# Nanobody substitutions against a clostridial DUF3775 protein

The target is a DUF3775 domain-containing protein from Clostridia, and the sequence used here may be just one domain of it.

Target sequence: MFEEKDYILRMIHEIVRTLLKLIFNVDIDKEDVAIDQENAELYKRLTMMIDDGDINDAENILTDHLDVRNMKKFQLALMFYDYLNKKDTEFLCEHDFSREEVSDGLKYVVDLYGYGAINDVFLEDLK

The site is a mostly helical surface with adjoining loops, where acidic side chains lie among neutral polar and aromatic ones. The binder is a nanobody (VHH).

Starting design: EVQLVESGGGLVQPGGSLRLSCAASGRTSIIKAKAWYRQAPGKGRELVAGIGRFGITKYADSVKGRFTISRDNAKNTLYLQMNSLRPEDTAVYYCAASRTGPSLDGRPDPDAYDYWGQGTLVTVSS

The predicted pose of the binder on its target:
Amino acid sequence: MFEEKDYILRMIHEIVRTLLKLIFNVDIDKEDVAIDQENAELYKRLTMMIDDGDINDAENILTDHLDVRNMKKFQLALMFYDYLNKKDTEFLCEHDFSREEVSDGLKYVVDLYGYGAINDVFLEDLK
Amino acid sequence: EVQLVESGGGLVQPGGSLRLSCAASGRTSIIKAKAWYRQAPGKGRELVAGIGRFGITKYADSVKGRFTISRDNAKNTLYLQMNSLRPEDTAVYYCAASRTGPSLDGRPDPDAYDYWGQGTLVTVSS
């Protein structure tokens, strides 16, 4: 259903926007989000991999770098899924991924960092 | 493509232990979920244990507390540690992998898995 695809895309964006504003006091709709130097190079690498179609490898690298004690890694993960969510559904499918997997990956990271209540509010209606 | 090769099966006495391995090769980066299935003579394949792309595990009730699924992503290898083995655990054990990355609670339907190994026989007998 076209309406479901648009809904999931907007929901992913709103979760990322809400968490970035709540936790990091930045609004991705109004400003470029600054990433610290260490994560900036990793973020550039991961987004280049996404653009090249190596989506699953990029996600695996991201998740290998997650550290629940390092909130800058959470910010990196939110930015990663926001970037991935900007790819159209056809691009994702062409490269062995899907919009549902963007949602699932975001849900996992949000739960991992202790903000799982937001998943219940935003994503439960999708299932 | 992805190839899966199981090893570690054999003959073991009741109460014994075995560790199964499943080596993955090929385009392993596309694998989102992995599982062990088993098939006893005259029966269909049943899920033993699964592990999703983020490490969340699911077990059949019959093996909970006795079997442990784990993985080593650097080696592209899936493991099944089987302890306290019983004669009813006798089966051919299959490694399975899926390109779909589920936020699922386990995948009992074998049609959800895209790649299968050839199987390794485990016999539990005195």

Every structure and every effect on binding described here comes from computation, not measurement. Residues are numbered sequentially along each chain, not by an antibody scheme.

At the start, the binder's CDR1 loop sets Arg27 and Ile30 against target Asp96, while its Lys32 reaches target Asn56, Asp96 and Glu101. In CDR2, Arg53 pairs with target Glu59 and Glu101, and binder Phe54 rests on target Glu59, Thr63, Gly105 and Tyr108. Each round modifies the baseline, meaning the best design so far, and is compared with it.

## CDR3 and the aromatic position of CDR2

Round 1 makes R107W in CDR3, replacing an arginine that has no lasting contact with the target. The variant is expected to be a stronger binder and becomes the baseline. Trp107 makes no lasting contact either, while binder Arg53 loses its salt bridge to target Glu101 and binder Phe54 leaves target Glu59. These contacts do not explain the gain.

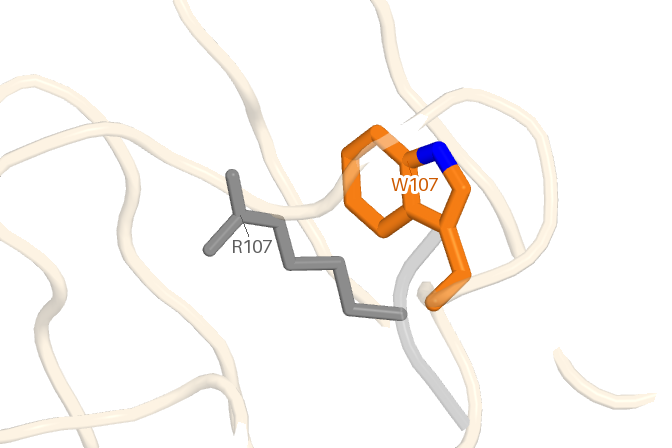
R107W, with the old binder laid onto the new pose and no target residue near enough to draw; close-ups show old side chains in gray, new ones in orange and target residues in blue. Only one of the repeated predictions is pictured each time, with dashes for its possible hydrogen bonds; only those that persist from model to model count as bonds in the text.

Round 2 tries F54E in CDR2, where the phenyl ring now lies against target Thr63, Leu66 and Tyr108. The result is a large predicted loss, and the variant cannot be placed reliably on the target. Glutamate probably gives up the ring's packing and brings a charge into a largely nonpolar patch on an already acidic surface.

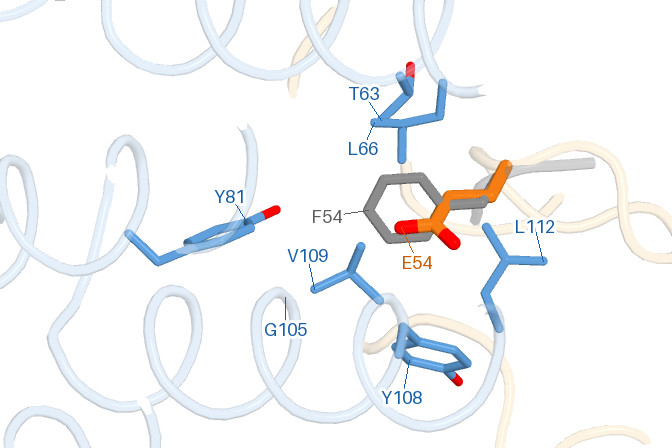
F54E laid onto the earlier pose, among target residues including Thr63, Leu66 and Tyr108.

Round 3 tests R99N in CDR3. In the baseline, Arg99 lies against target Asp96 and Glu101, forms salt bridges with them and hydrogen-bonds to the Asp96 backbone. The substitution is computed to be unfavorable. No dependable pose emerges, but a short, neutral asparagine presumably cannot span those carboxylates as arginine does.

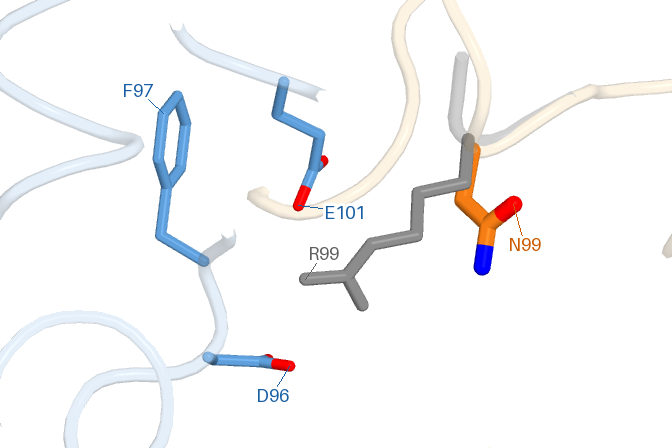
R99N laid onto the earlier pose, beside target Asp96, Phe97 and Glu101.

In round 4, F54V puts valine in place of the binder ring that covers target Thr63, Leu66 and Tyr108. This design is expected to be a weaker binder, and its placement is uncertain. Nonpolar character alone seems insufficient: valine is small and branches near the backbone, so it would cover less of the patch.

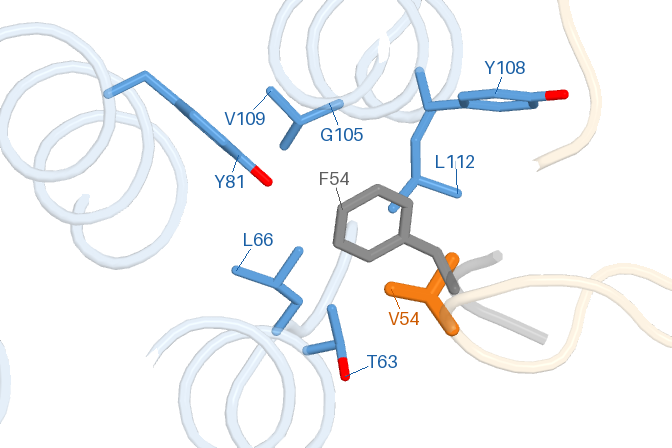
F54V superimposed on the earlier pose, near target Thr63, Leu66, Gly105 and Tyr108.

Round 5, F54Y, adds a hydroxyl to the same ring beside target Thr63, Leu66 and Tyr108. A predicted loss follows, with no well-defined complex. Since the ring is retained, the likely difficulty is the hydroxyl, which needs extra room and a hydrogen-bond partner if buried.

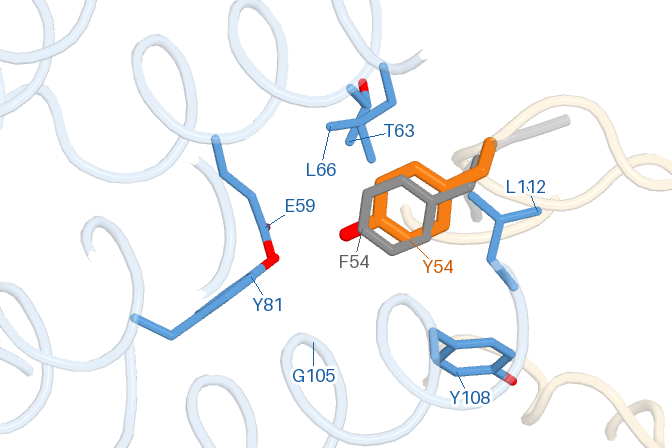
F54Y laid onto the earlier pose, with target residues including Glu59, Thr63, Tyr81 and Tyr108.

## Around the target's Asn56, Glu59 and Asp96

Round 6 makes R53N in CDR2. The arginine forms a salt bridge with target Glu59, hydrogen-bonds to the backbone of target Glu101 and leans on target Tyr108. Predicted binding is essentially unchanged, so the baseline keeps Arg53. The asparagine hydrogen-bonds to target Asn60 and sits against target Thr63, and these new contacts may offset those given up.

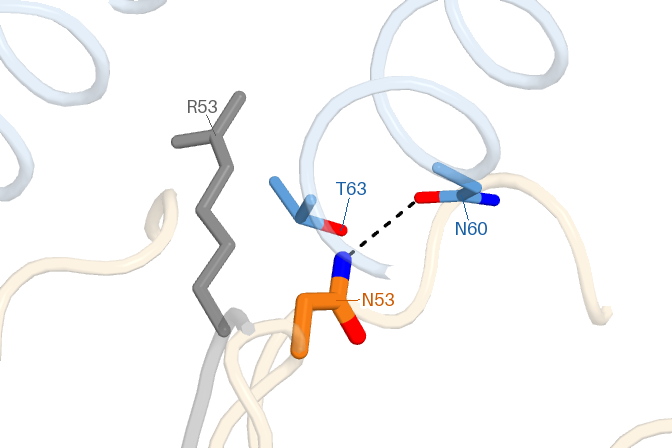
R53N beside target Asn60 and Thr63, with the old binder laid onto the new pose.

Round 7 brings K32N to CDR1, where the lysine hydrogen-bonds to target Asn56 and Asn60 and pairs with target Glu59. It is computed to be strongly unfavorable, leaving no trustworthy pose. Asparagine can still form hydrogen bonds, so the missing ingredients are probably lysine's reach and positive charge.

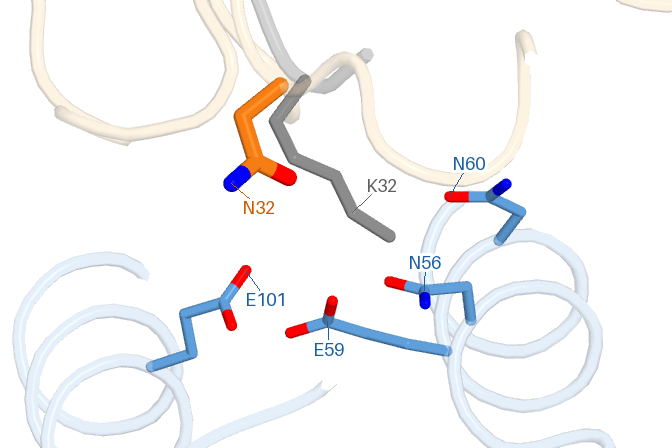
K32N laid onto the earlier pose, near target Asn56, Glu59, Asn60 and Glu101.

Round 8 tries I30H, at a CDR1 residue that only grazes target Asn56 and Asp96. The outcome is a predicted loss, and the binding geometry is unresolved. Such light contacts explain little, though a rigid, polar imidazole may be awkward to accommodate in this part of the loop.

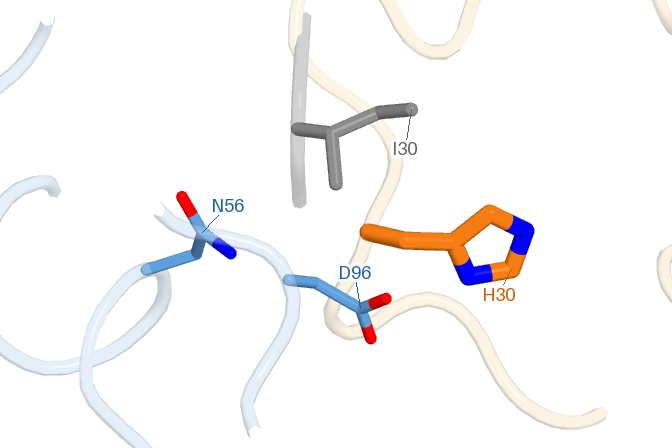
I30H with target Asn56 and Asp96.

## The CDR loops between target Asp96 and Tyr108

In round 9, G101M adds a side chain to a CDR3 glycine that just brushes target Tyr108. The substitution is computed to be about neutral and is not kept. Met101 settles against target Tyr108, and binder Arg53 gains a hydrogen bond to target Asn60 and contact with target Thr63. Added contacts evidently need not improve predicted binding.

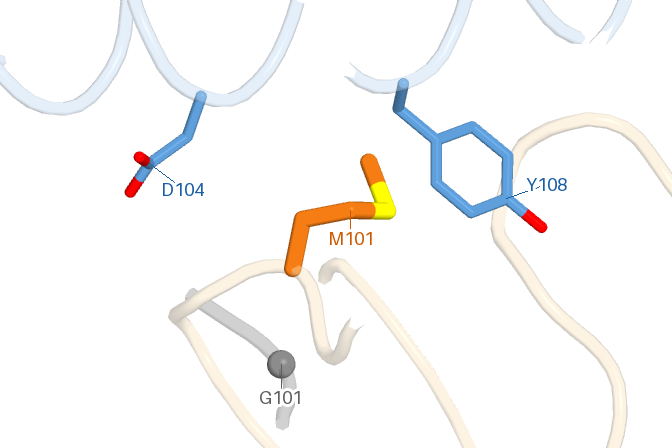
G101M with target Asp104 and Tyr108.

Round 10 combines R27N+F54R. Binder Arg27 forms a salt bridge with target Asp96, and binder Phe54 covers target Thr63, Leu66 and Tyr108. The variant is expected to be a much weaker binder and finds no convincing pose. Removing the salt bridge and putting a charge in place of the ring could both contribute, but their effects cannot be separated.

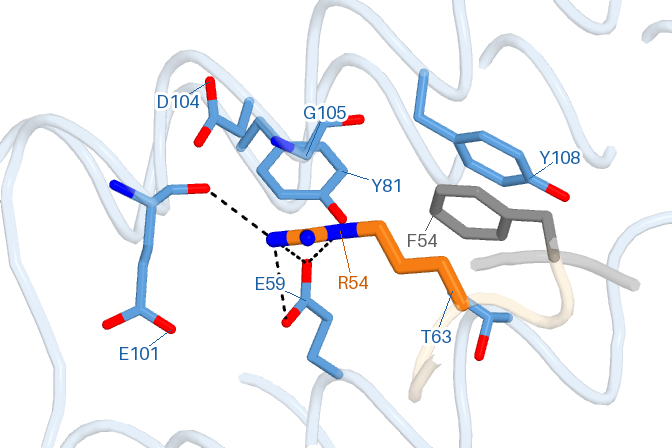
F54R among target residues including Glu59, Thr63, Glu101, Asp104 and Tyr108.

Round 11, R99G, removes the CDR3 side chain that bridges target Asp96 and Glu101. This gives a predicted loss, without a reliable placement. Glycine and asparagine differ considerably in flexibility yet both fall short here, which points to the missing long, charged side chain as the common cause.

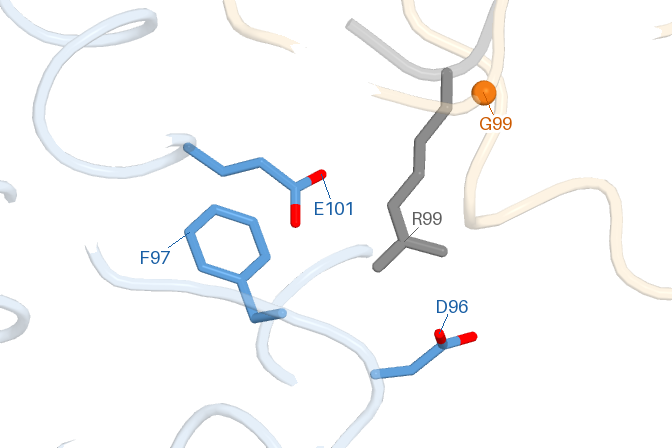
R99G superimposed on the earlier pose, beside target Asp96, Phe97 and Glu101.

Round 12 applies I30A+G101R. Both binder residues make only glancing contact, Ile30 with target Asn56 and Asp96, and Gly101 with target Tyr108. The pair yields a large predicted gain and joins R107W in the baseline.

The pose shifts. Binder Arg101 hydrogen-bonds to target Asn56 and forms a salt bridge with target Glu101, while binder Ala30 only skims target Asp96. Elsewhere in CDR1, Thr28 gains a hydrogen bond to target Asp57, and Ser29 rests on target Asp54 and bonds through its backbone to target Asn56. Plausibly, arginine supplies complementary charge while the smaller alanine lets CDR1 settle closer. Neither substitution is tested alone, so the credit belongs to the pair.

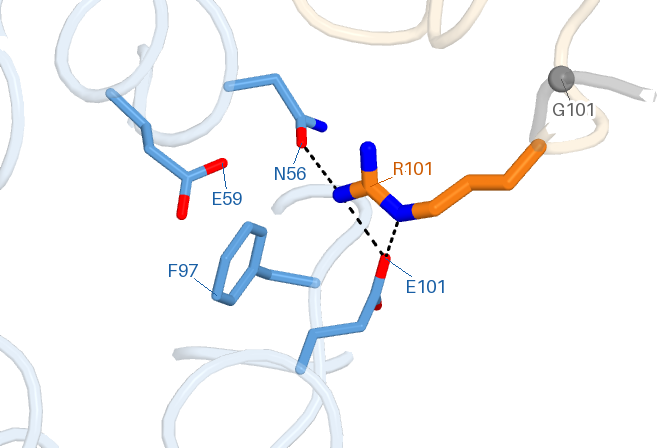
G101R with target Asn56, Glu59, Phe97 and Glu101, the old binder laid onto the new pose.

## The CDR1 lysine and the CDR2 ring

Round 13 makes K32I+F54Y. In the shifted baseline, binder Lys32 pairs with target Glu101, and binder Phe54 lies on target Thr63, Gly105 and Tyr108. The combination is computed to be highly unfavorable, and its pose is indeterminate. Isoleucine cannot keep the salt bridge, and F54Y was already a predicted loss on the earlier baseline, so both may contribute.

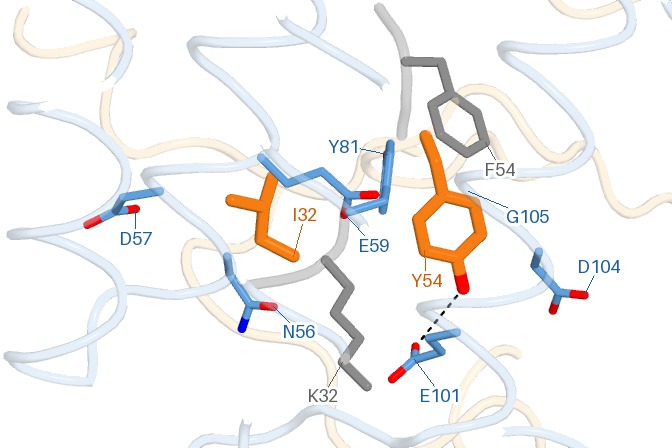
K32I+F54Y with target residues including Asn56, Glu59, Tyr81, Glu101 and Gly105.

Round 14 tests F54I, exchanging the binder's ring over target Thr63, Gly105 and Tyr108 for a branched aliphatic chain. A weaker binder is expected. The nanobody adopts a different pose, in which Ile54 meets target Thr63 and Leu112 but not Gly105 or Tyr108. As with valine, a branched chain appears to fit less well than a flat ring, which can lie close over a helix at a glycine.

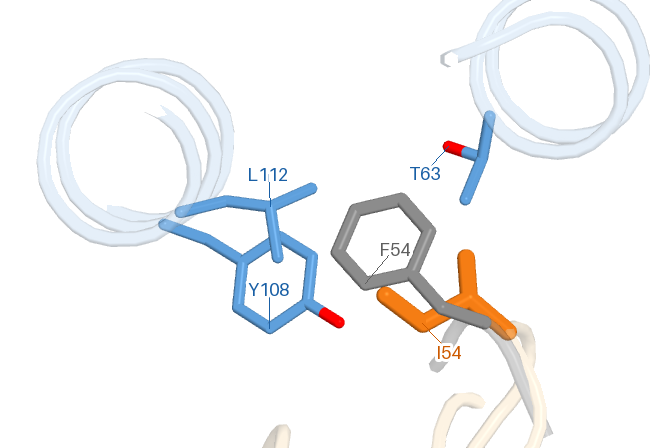
F54I with target Thr63, Tyr108 and Leu112, the old binder laid onto the new pose.

In round 15, K32Y replaces the binder lysine paired with target Glu101. The predicted loss is large, and no credible arrangement of the complex emerges. Tyrosine is long and can donate a hydrogen bond, but it is bulky and neutral. Together with the asparagine result, this suggests that the position needs a slender, positively charged side chain.

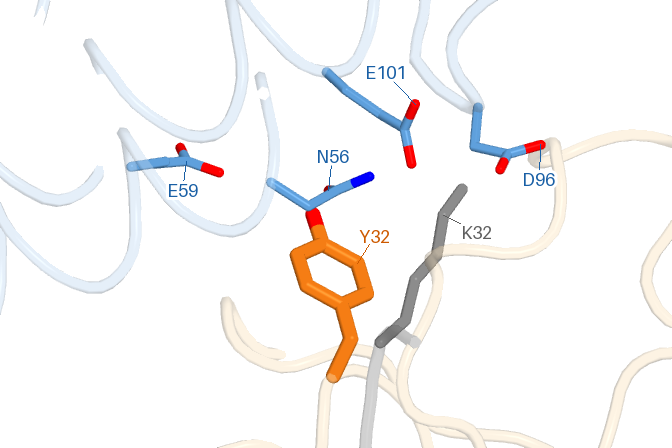
K32Y with target Asn56, Glu59, Asp96 and Glu101.

## The CDR1 serine and a CDR3 proline

Round 16 tries S29T. Binder Ser29 sits against target Asp54, with a hydrogen bond from its backbone to target Asn56. The substitution is computed to be unfavorable. Thr29 preserves these contacts, but neighboring binder Thr28 loses its hydrogen bond to target Asp57. The extra methyl group may nudge the loop enough to disturb that bond.

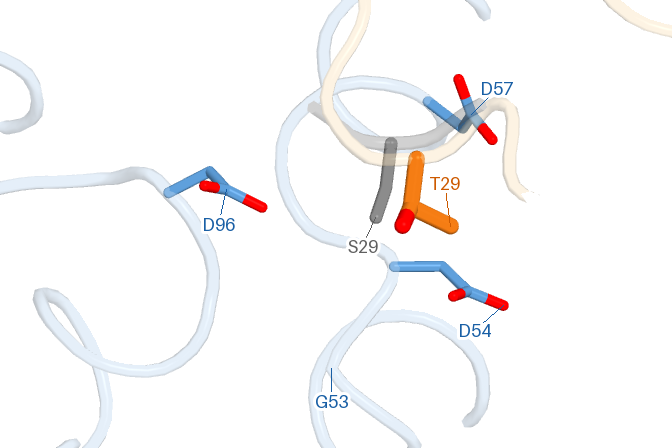
S29T with target Gly53, Asp54, Asp57 and Asp96.

Round 17 makes P108S in CDR3, at a proline with no persistent target contact. The result is a predicted gain, and the substitution enters the baseline. Ser108 has no persistent contact either, so the interface offers no direct explanation. Releasing proline's backbone constraint might help CDR3 arrange itself, but that is conjecture.

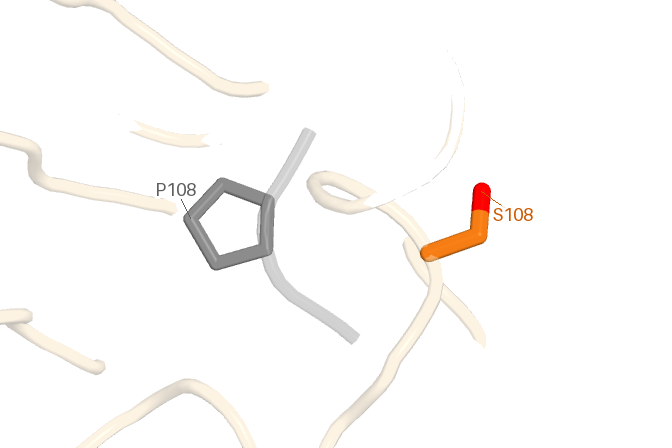
P108S, with the old binder laid onto the new pose and no target residue close enough to show.

## The whole interface

The best design overall is the round 17 variant, which carries I30A+G101R+R107W+P108S. It is expected to be a much stronger binder than the starting design, although its modelled interface is only moderately certain.

Final design: EVQLVESGGGLVQPGGSLRLSCAASGRTSAIKAKAWYRQAPGKGRELVAGIGRFGITKYADSVKGRFTISRDNAKNTLYLQMNSLRPEDTAVYYCAASRTRPSLDGWSDPDAYDYWGQGTLVTVSS

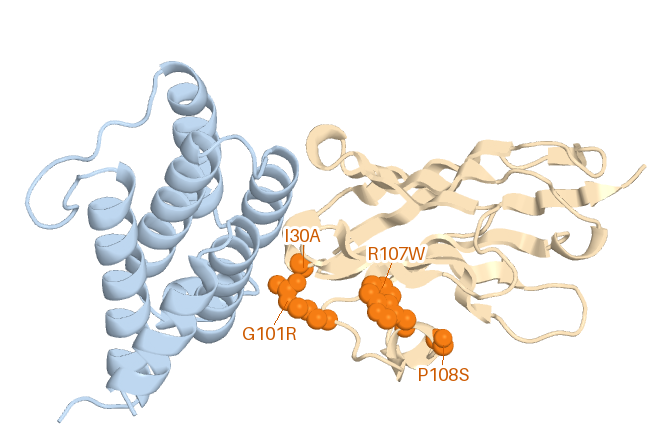
The final complex, with the target in pale blue, the binder in pale orange and the side chains that differ from the start as orange spheres.

The predictions favor a binder that meets this target's acidic residues with long, positively charged side chains. Binder Arg27 and Arg99 pair with target Asp96, binder Lys32 and Arg101 with target Glu101, and binder Arg53 with target Glu59. The evidence is clearest for Lys32, followed by Arg99. Arg27 and Arg101 are tested only in combinations, and position 53 accepts asparagine with little computed change.

Beside these charges, the predictions favor phenylalanine at binder position 54, lying on target Thr63, Gly105 and Tyr108. They also favor small residues along CDR1: Thr28 bonding to target Asp57, Ser29 bonding to the target backbone from Ile55 to Asp57, and Ala30 in company with CDR3's Arg101. Framework Asn73 touches target Asn60 and hydrogen-bonds to target Asp64, though its importance is untested. Binder Trp107 and Ser108 bring predicted gains without lasting target contact.

The changes to avoid, by these predictions, are neutral replacements for binder Lys32 or Arg99, threonine at position 29, histidine at position 30, and a charged, branched or hydroxyl-bearing side chain in place of Phe54.